The binder covered a mostly helical surface of an acyl carrier protein from Burkholderiaceae, where hydrophobic side chains lay among charged ones and a loop ran alongside. The binder was a nanobody, numbered here sequentially rather than by an antibody scheme. Every structure and binding outcome below was a computed prediction, and none was measured.

Target sequence: MAITTEDVVDVFRRVFRQEIDISLDIPILDSGLKLESLRMMRALIEIQDLLGYELELENAFELFSLSINEFVEKLNTNNPVKTA

Starting nanobody: QVQLQESGGGLVQAGGSLRLSCAASGSKSRLYIMGWYRQAPGKQRELVAHSLFDLPGDYADSVKGRFTISRDNAKNTVYLQMNSLKPEDTAVYYCNALDFRGPDDYDAYWGQGTQVTVSS

The two are predicted to dock like this:
Amino acid sequence: MAITTEDVVDVFRRVFRQEIDISLDIPILDSGLKLESLRMMRALIEIQDLLGYELELENAFELFSLSINEFVEKLNTNNPVKTA
Amino acid sequence: QVQLQESGGGLVQAGGSLRLSCAASGSKSRLYIMGWYRQAPGKQRELVAHSLFDLPGDYADSVKGRFTISRDNAKNTVYLQMNSLKPEDTAVYYCNALDFRGPDDYDAYWGQGTQVTVSS
């Protein structure tokens, strides 16, 4: 199923335990989230579970250089679910 | 099973530099957090740095600006560049890898440790 920006924001807020207003239009790396490695891995696994497929996590720098809007669009475009 | 082998420790004068290396072997690729912990005499083991894939590392406050973690994923190797060393950095340094099965479910692997001694 497709994920939404709200899904991603909810995961990030819960996993990073930060009550900040997360911009949807700047790179995730620049978002003000405290991007500790353990929490980032937890967030990525939860997002994989929502998507129903495994991400190419060896490219994590590329993924986190995206904004949340771009991240959601990329993940939904790469979704293995066929045409609706 | 993952096996971790550290190298690069030794004796260095305060203000000096060392580069630690840790090579992982004995497992097919899994997604790992790799990093470094240290344990000084009479103290608990503490996190120094973690690295997730190719992302910038995260660090203990005591080493920020002085230590840099990096990794070569093709060689399954993680590095710790230690600059501006202080006597307080004296410890056994342990390589660490966390191999995840789920968000809160992982195996932790440890190296044997390498001694770093910073003389004043």
């Amino acid at each position: 199923m497709a994920i939404t920006t709200e899904d991603v924001v909810d995961v990030f807020r819960r996993v990073f335990r930060q009550e900040i207003d997360i911009s949807l239009d700047i790179p995730i790396l620049d978002s003000g989230l405290k991007l500790e490695s353990l929490r980032m891995m937890r967030a990525l696994i939860e997002i994989q579970d929502l998507l129903g497929y495994e991400l190419e996590l060896e490219n994590a720098f590329e993924l986190f250089s995206l904004s949340i809007n771009e991240f959601v669009e990329k993940l939904n475009t790469n979704n293995p679910v066929k045409t609706a | 099973q993952v096996q971790l082998q550290e190298s690069g420790g030794g004796l260095v004068q305060a203000g000096g530099s060392l580069r630690l290396s840790c090579a992982a072997s004995g497992s097919k690729s899994r997604l790992y957090i790799m990093g470094w912990y240290r344990q000084a005499p009479g103290k608990q083991r503490e996190l120094v740095a973690h690295s997730l894939f190719d992302l910038p590392g995260d660090y203990a406050d005591s080493v920020k600006g002085r230590f840099t973690i990096s990794r070569d994923n093709a060689k399954n190797t993680v590095y710790l560049q230690m600059n501006s060393l202080k006597p307080e950095d004296t410890a056994v340094y342990y390589c660490n890898a966390l191999d995840f099965r789920g968000p809160d479910d992982y195996d932790a692997y440890w190296g044997q440790g390498t001694q770093v001694t910073v003389s004043s």

In the starting model, binder I33, L52 and F100 gathered around target M41, while binder L55 lay against target M40, A60, F61 and F64. This design served as the current lead until a step outranked it.

Introduced into the current lead, I to T at position 33 and P to L at position 103 produced a large predicted loss in binding. Binder I33 had rested on target S37, L38 and M41, and binder P103 on target I45 and E46. The variant could not be placed reliably. A smaller, polar threonine may have covered that hydrophobic patch poorly, though neither edit was tested alone.

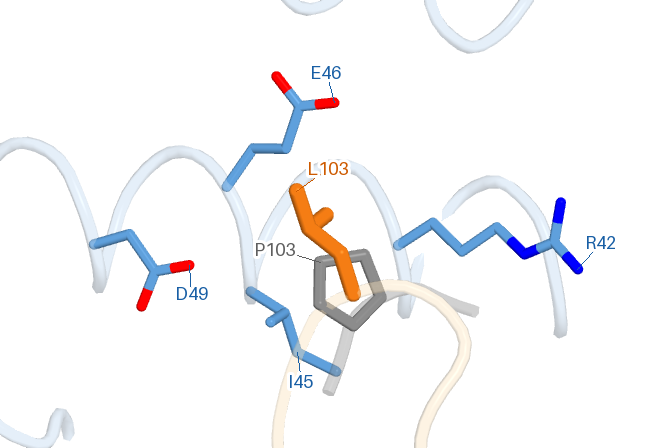
P to L at position 103 is shown near target R42, I45, E46 and D49, with the old side chain gray, the new one orange and target residues blue. Only one of the repeated predictions is pictured each time, with dashes for its possible hydrogen bonds; the discussion ignores those that don't recur across predictions.

As far as predicted binding went, L to F at position 52 was detrimental. The ring kept leucine's contacts with target S37, M40 and M41 and reached L44 and A60. However, binder F53 lost target M41 and A60, and binder D54 lost its hydrogen bond to the target's A60 backbone. The extra bulk probably displaced these neighbors.

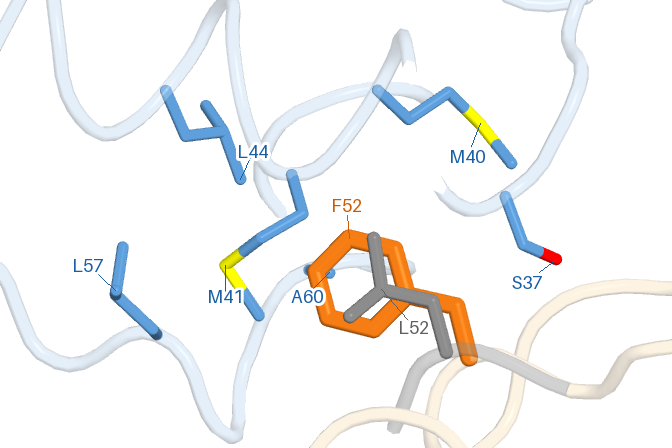
L to F at position 52 is shown among target S37, M40, M41, L44, L57 and A60.

Next, L to F at position 52 was paired with P to R at position 103, and predicted binding worsened. Arginine gave up target I45 and formed a salt bridge with target D49, but binder F53 and D54 suffered the same losses as before. The new charge pair apparently could not offset them.

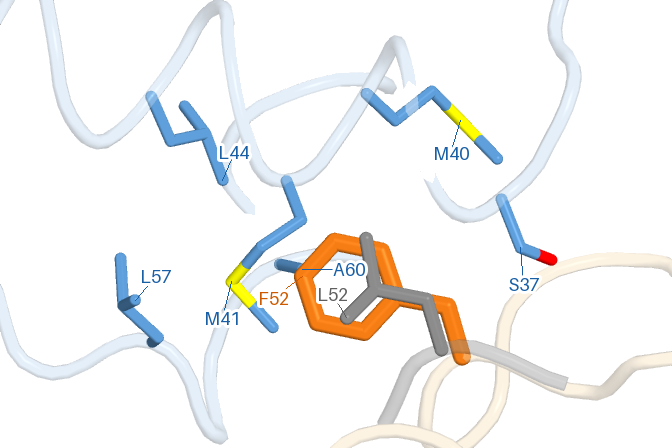
L to F at position 52 is shown with target S37, M40, M41, L44, L57 and A60.

The edit of L to K at position 31 helped predicted binding, and this design became the current lead. Leucine had touched target L57, whereas lysine lay along target M41 and I45 and formed a salt bridge with target E54. Its hydrocarbon stem and charged tip plausibly suited this border between hydrophobic and acidic surface.

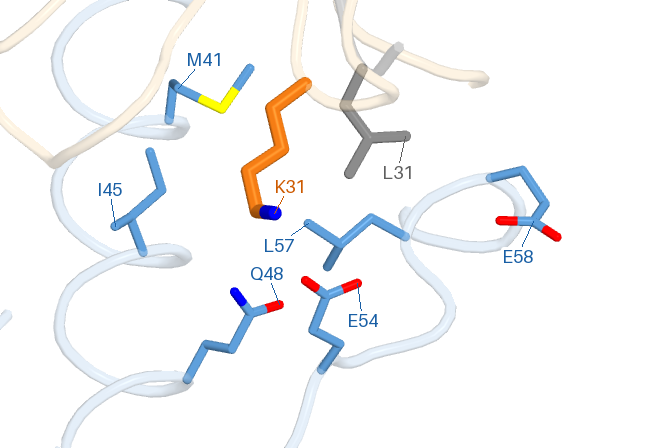
L to K at position 31 is shown near target M41, I45, Q48, E54, L57 and E58.

Added to the current lead, Y to K at position 32 and F to W at position 53 produced no appreciable change in predicted binding, and were set aside. Either residue at binder position 32 only grazed target M41. Tryptophan retained target M41, L57 and A60 and added L44, so a larger ring fitted without evident benefit.

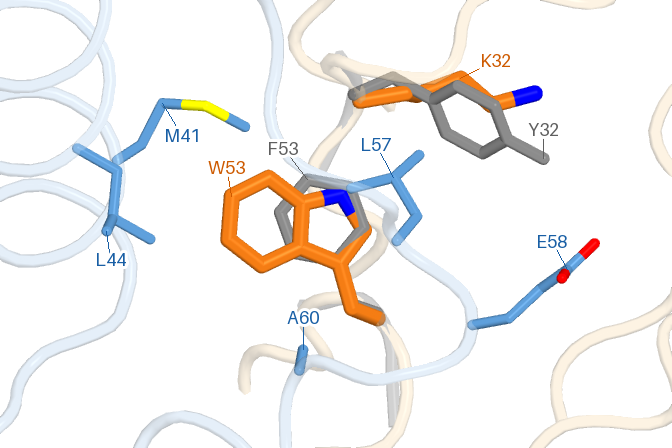
F to W at position 53 and Y to K at position 32 are shown with target M41, L44, L57, E58 and A60.

For predicted binding, F to Q at position 53, L to F at 55, F to L at 100 and G to S at 102 were together strongly detrimental. No trustworthy pose emerged. Binder F53, L55 and F100 had covered a hydrophobic stretch from target L38 to F61, and reshaping all three may have spoiled the fit.

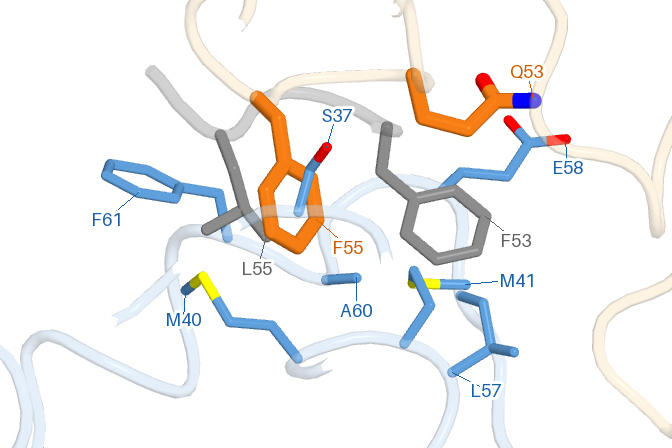
L to F at position 55 and F to Q at position 53 are shown near target S37, M40, M41, L57, E58, A60 and F61.

With F to Y at position 53 and D to Y at position 104, predicted binding improved, and both edits entered the current lead. Binder Y53 kept the contacts with target M41, L57 and A60. Binder Y104 traded a salt bridge for packing against target R42, to which the backbone of binder P103 now hydrogen-bonded. Aromatic rings can lie well against arginine, but the credit could not be divided.

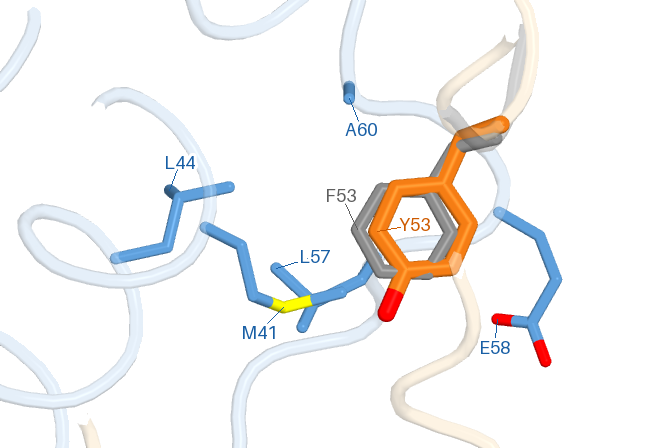
F to Y at position 53 is shown beside target M41, L44, L57, E58 and A60.

The combination of K to L at position 28, R to K at 30, P to A at 103 and Y to D at 104 was neutral for predicted binding and was not kept. Binder position 28 stayed clear of the target, position 30 lost its salt bridge to target E58, and alanine no longer touched target E46. Aspartate restored the salt bridge to target R42, suggesting that this arginine accepted either kind of partner.

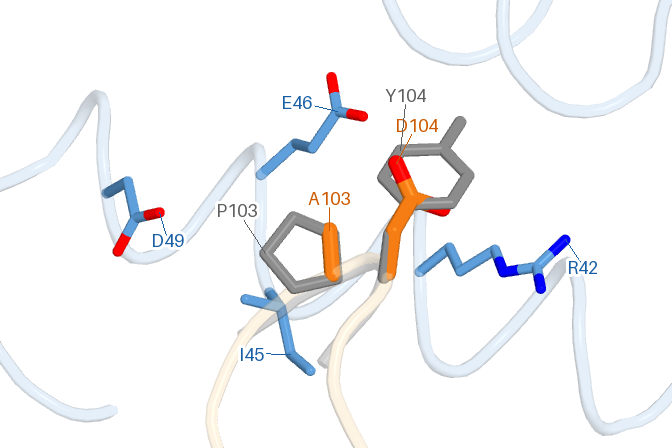
P to A at position 103 and Y to D at position 104 are shown with target R42, I45, E46 and D49.

Built into the current lead, H to Y at position 50, L to Q at 55, L to R at 98 and Y to F at 104 produced a steep fall in predicted binding, with no dependable pose. Glutamine put a polar group where binder L55 had met target M40, A60, F61 and F64. That was one plausible cause, as was crowding near target S37 or a new charge near target L38.

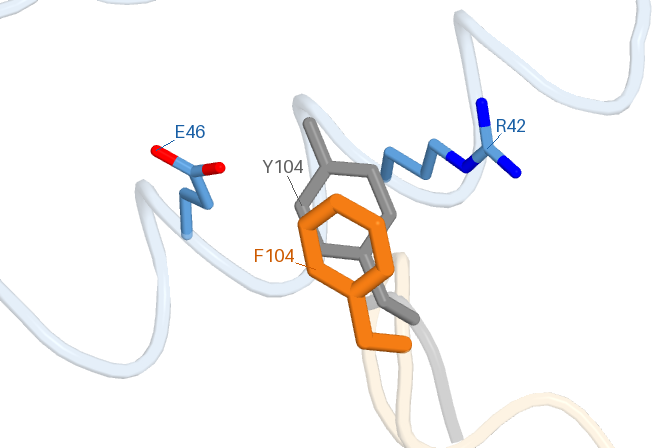
Y to F at position 104 is shown near target R42 and E46, with the variant laid onto the earlier design's pose.

In terms of predicted binding, R to H at position 30, L to E at 55, D to R at 58 and G to E at 102 were highly detrimental. The model found no convincing placement. Binder D58 had hydrogen-bonded to the side chain and backbone of target S37, a role arginine would struggle to copy. Glutamate at binder position 55 also brought charge to a hydrophobic site, so either could have contributed.

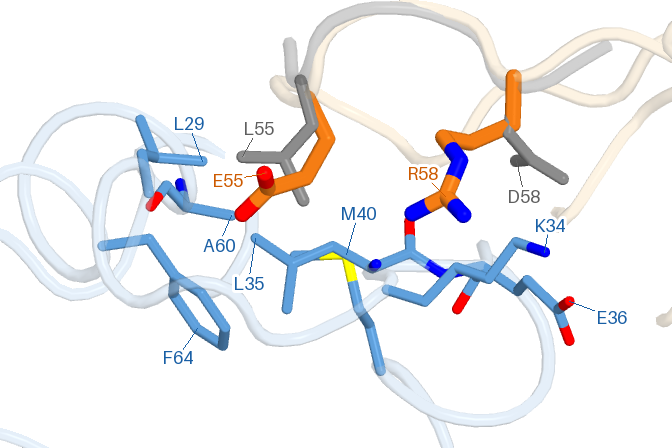
D to R at position 58 and L to E at position 55 are laid onto the earlier design's pose, near target L29, K34, L35, E36, M40, A60 and F64.

When P to A at position 103 was made alone, predicted binding held, and the current lead stayed in place. Alanine kept the backbone hydrogen bond to target R42 and the packing on R42 and I45, losing E46. Binder K31 also lost its salt bridge to target E54. The proline ring seemed dispensable.

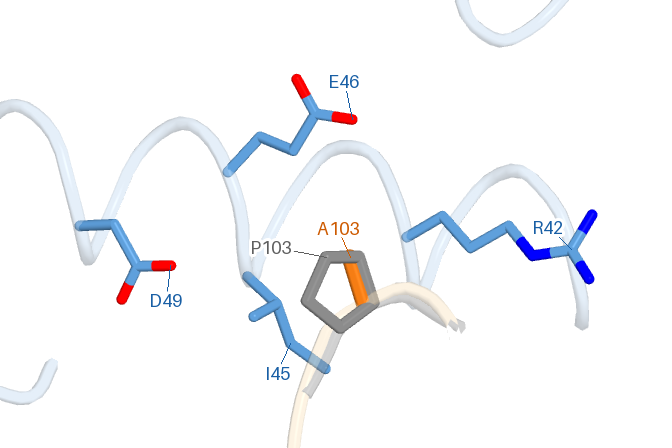
P to A at position 103 is shown beside target R42, I45, E46 and D49.

Making Y to H at position 32, Y to S at 53, P to A at 103 and A to S at 108 helped predicted binding, and all four passed into the current lead. Serine exchanged ring packing for hydrogen bonds to the backbone of target L57 and E58. Binder K31 gained target L57 and a hydrogen bond to Q48, perhaps using the vacated space. Binder H32 only brushed the target, S108 stayed away, and alanine had been neutral alone, which made serine 53 a likely but unproven source of the gain.

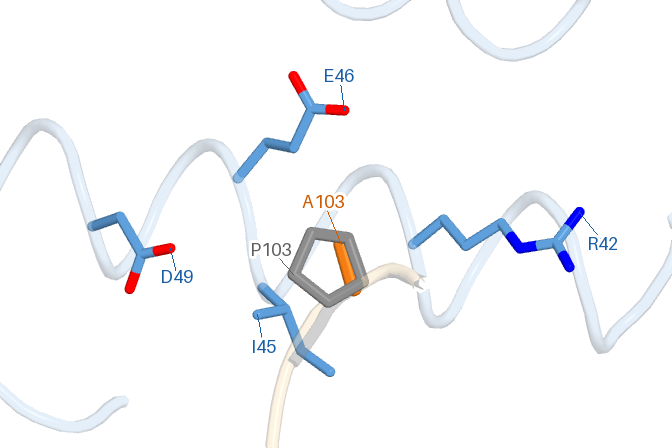
P to A at position 103 is shown with target R42, I45, E46 and D49.

Placed in the current lead, R to N at position 30 produced essentially no change in predicted binding and was not retained. A salt bridge to target E56 gave way to a hydrogen bond with target E54. This acidic edge seemed to offer interchangeable polar contacts.

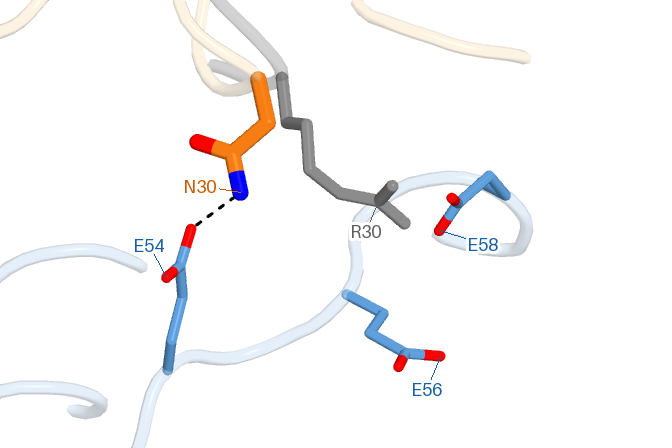
R to N at position 30 is shown near target E54, E56 and E58.

As for predicted binding, H to W at position 50 with S to R at position 53 was severely detrimental, leaving no credible pose. Arginine removed the serine that had bonded to the backbone of target L57 and E58. Yet large rings had fitted at binder position 53, so crowding by tryptophan against target S37 was also a reasonable suspect.

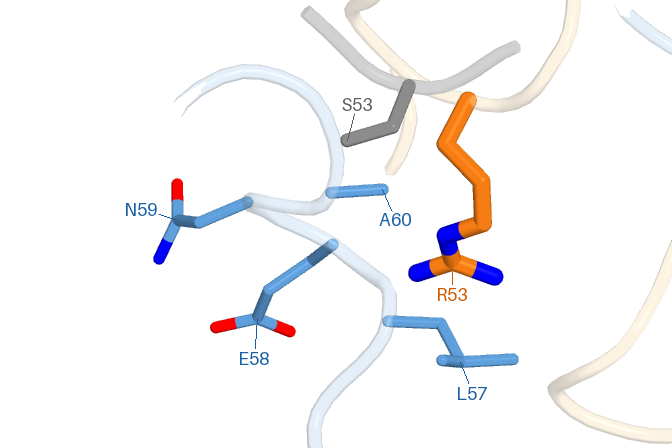
S to R at position 53 is shown beside target L57, E58, N59 and A60.

After R to P at position 30, L to I at 55, G to N at 102 and Y to Q at 106, predicted binding worsened sharply. Isoleucine kept leucine's partners and added target F64, while binder positions 102 and 106 remained marginal. Proline lost the bridge to target E56, and adjacent binder K31 lost target M41, I45 and Q48. Proline may have bent that loop away.

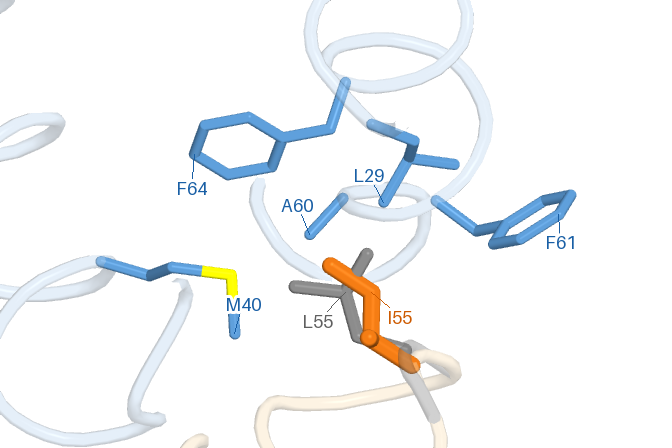
L to I at position 55 is shown among target L29, M40, A60, F61 and F64.

The pairing of D to E at position 54 and A to N at position 103 hurt predicted binding badly. Glutamate still touched target F61 but lost aspartate's hydrogen bonds to the backbone of target A60 and F61, perhaps by being too long. Asparagine lost target R42 and scarcely reached I45. Binder K31 again left target M41, I45 and Q48.

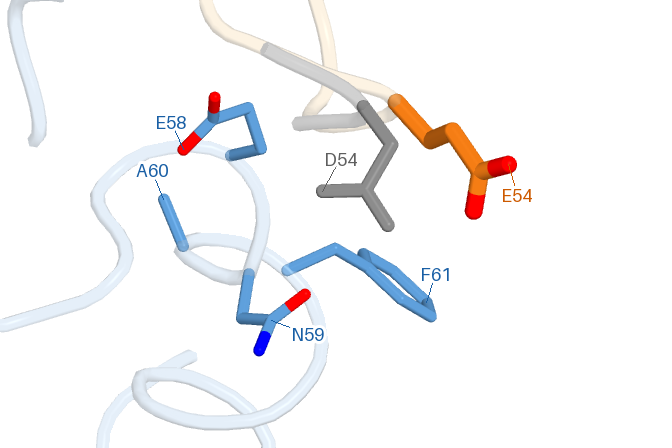
D to E at position 54 is shown near target E58, N59, A60 and F61.

Introduced together, H to Y at position 32 and F to G at position 100 produced a large drop in predicted binding. Binder F100 had covered target L38, M41 and I45, which glycine could hardly reach, and binder K31 lost target M41 and Q48. Tyrosine made no lasting contact but had been present in earlier leads, so the missing phenylalanine was the likelier cause.

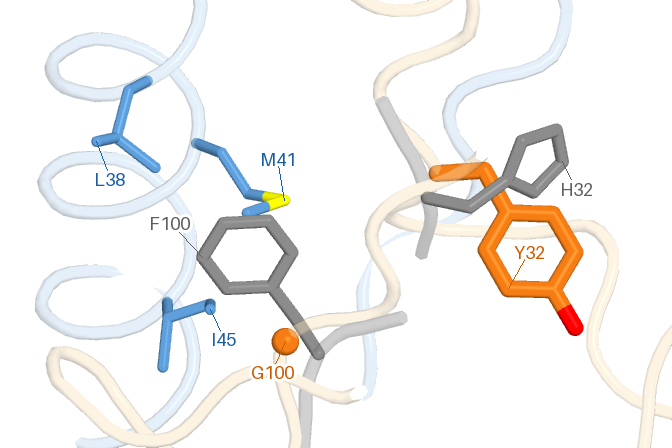
F to G at position 100 and H to Y at position 32 are shown with target L38, M41 and I45.

Where predicted binding was concerned, R to K at position 30, K to L at 31, H to Y at 32 and A to R at 103 were detrimental. Binder K30 bridged to target E58 instead of E56, Y32 settled on target M41, L57 and E58, and R103 left target R42 for D49. These contacts apparently could not make up for the others lost, including all those of binder K31.

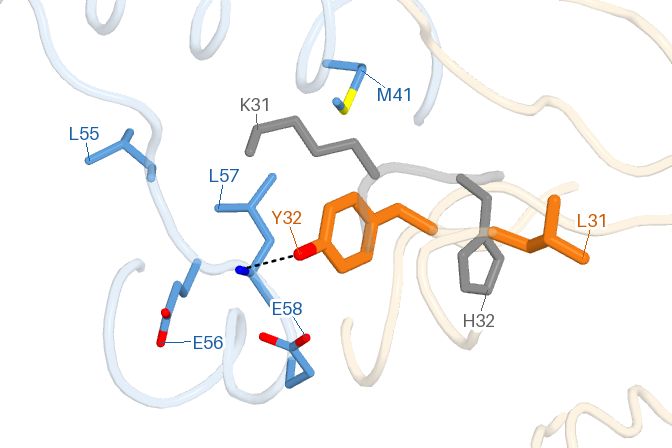
K to L at position 31 and H to Y at position 32 are shown near target M41, L55, E56, L57 and E58, with the old binder laid onto the new pose.

With K to L at position 31 by itself, predicted binding worsened. Leucine held none of lysine's contacts with target M41, I45, Q48, E54 and L57, although binder H32 moved onto M41 and L57. This reversal supported the inference that lysine's reach and charge mattered.

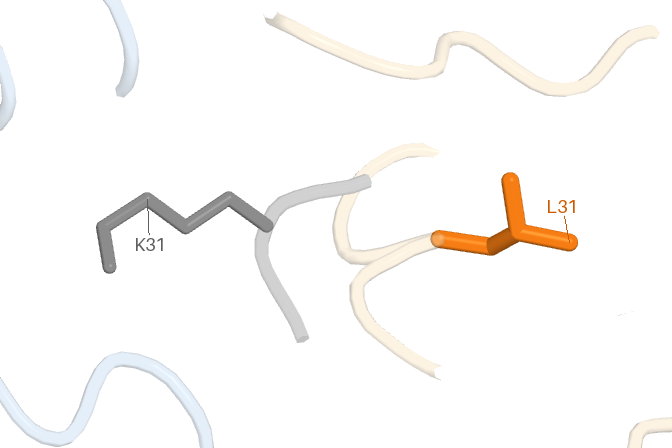
K to L at position 31 is shown with the old binder laid onto the new pose and no target residue close enough to draw.

The best design was the one carrying K31, H32, S53, A103, Y104 and S108. Its predicted binding was far better than that of the starting nanobody, and its interface was modeled with confidence.

Final nanobody: QVQLQESGGGLVQAGGSLRLSCAASGSKSRKHIMGWYRQAPGKQRELVAHSLSDLPGDYADSVKGRFTISRDNAKNTVYLQMNSLKPEDTAVYYCNALDFRGAYDYDSYWGQGTQVTVSS

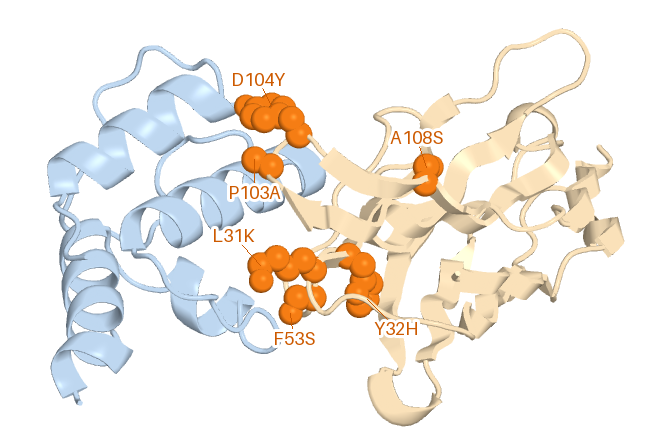
The whole final complex is shown with the target pale blue, the binder pale orange and side chains that differ from the start as orange spheres.

The predictions favored hydrophobic cover for target L38, M40, M41, I45 and F61, supplied by binder I33, L52, L55 and F100. Around it they favored short polar side chains: binder S53 and D54 against the target's loop backbone, and binder D58 against target S37. The clearest single preference was lysine at binder position 31, spanning from hydrophobic surface to target E54. Target R42 accepted tyrosine or aspartate at binder position 104, with proline or alanine at 103.

The predictions argued against enlarging binder L52 or returning K31 to leucine. With less certainty, because those edits came in groups, they also disfavored bulkier residues at binder positions 50 and 103, proline at 30, and replacement of binder I33, D54, L55, D58 or F100. Added contacts tended not to pay when they came at the cost of established ones.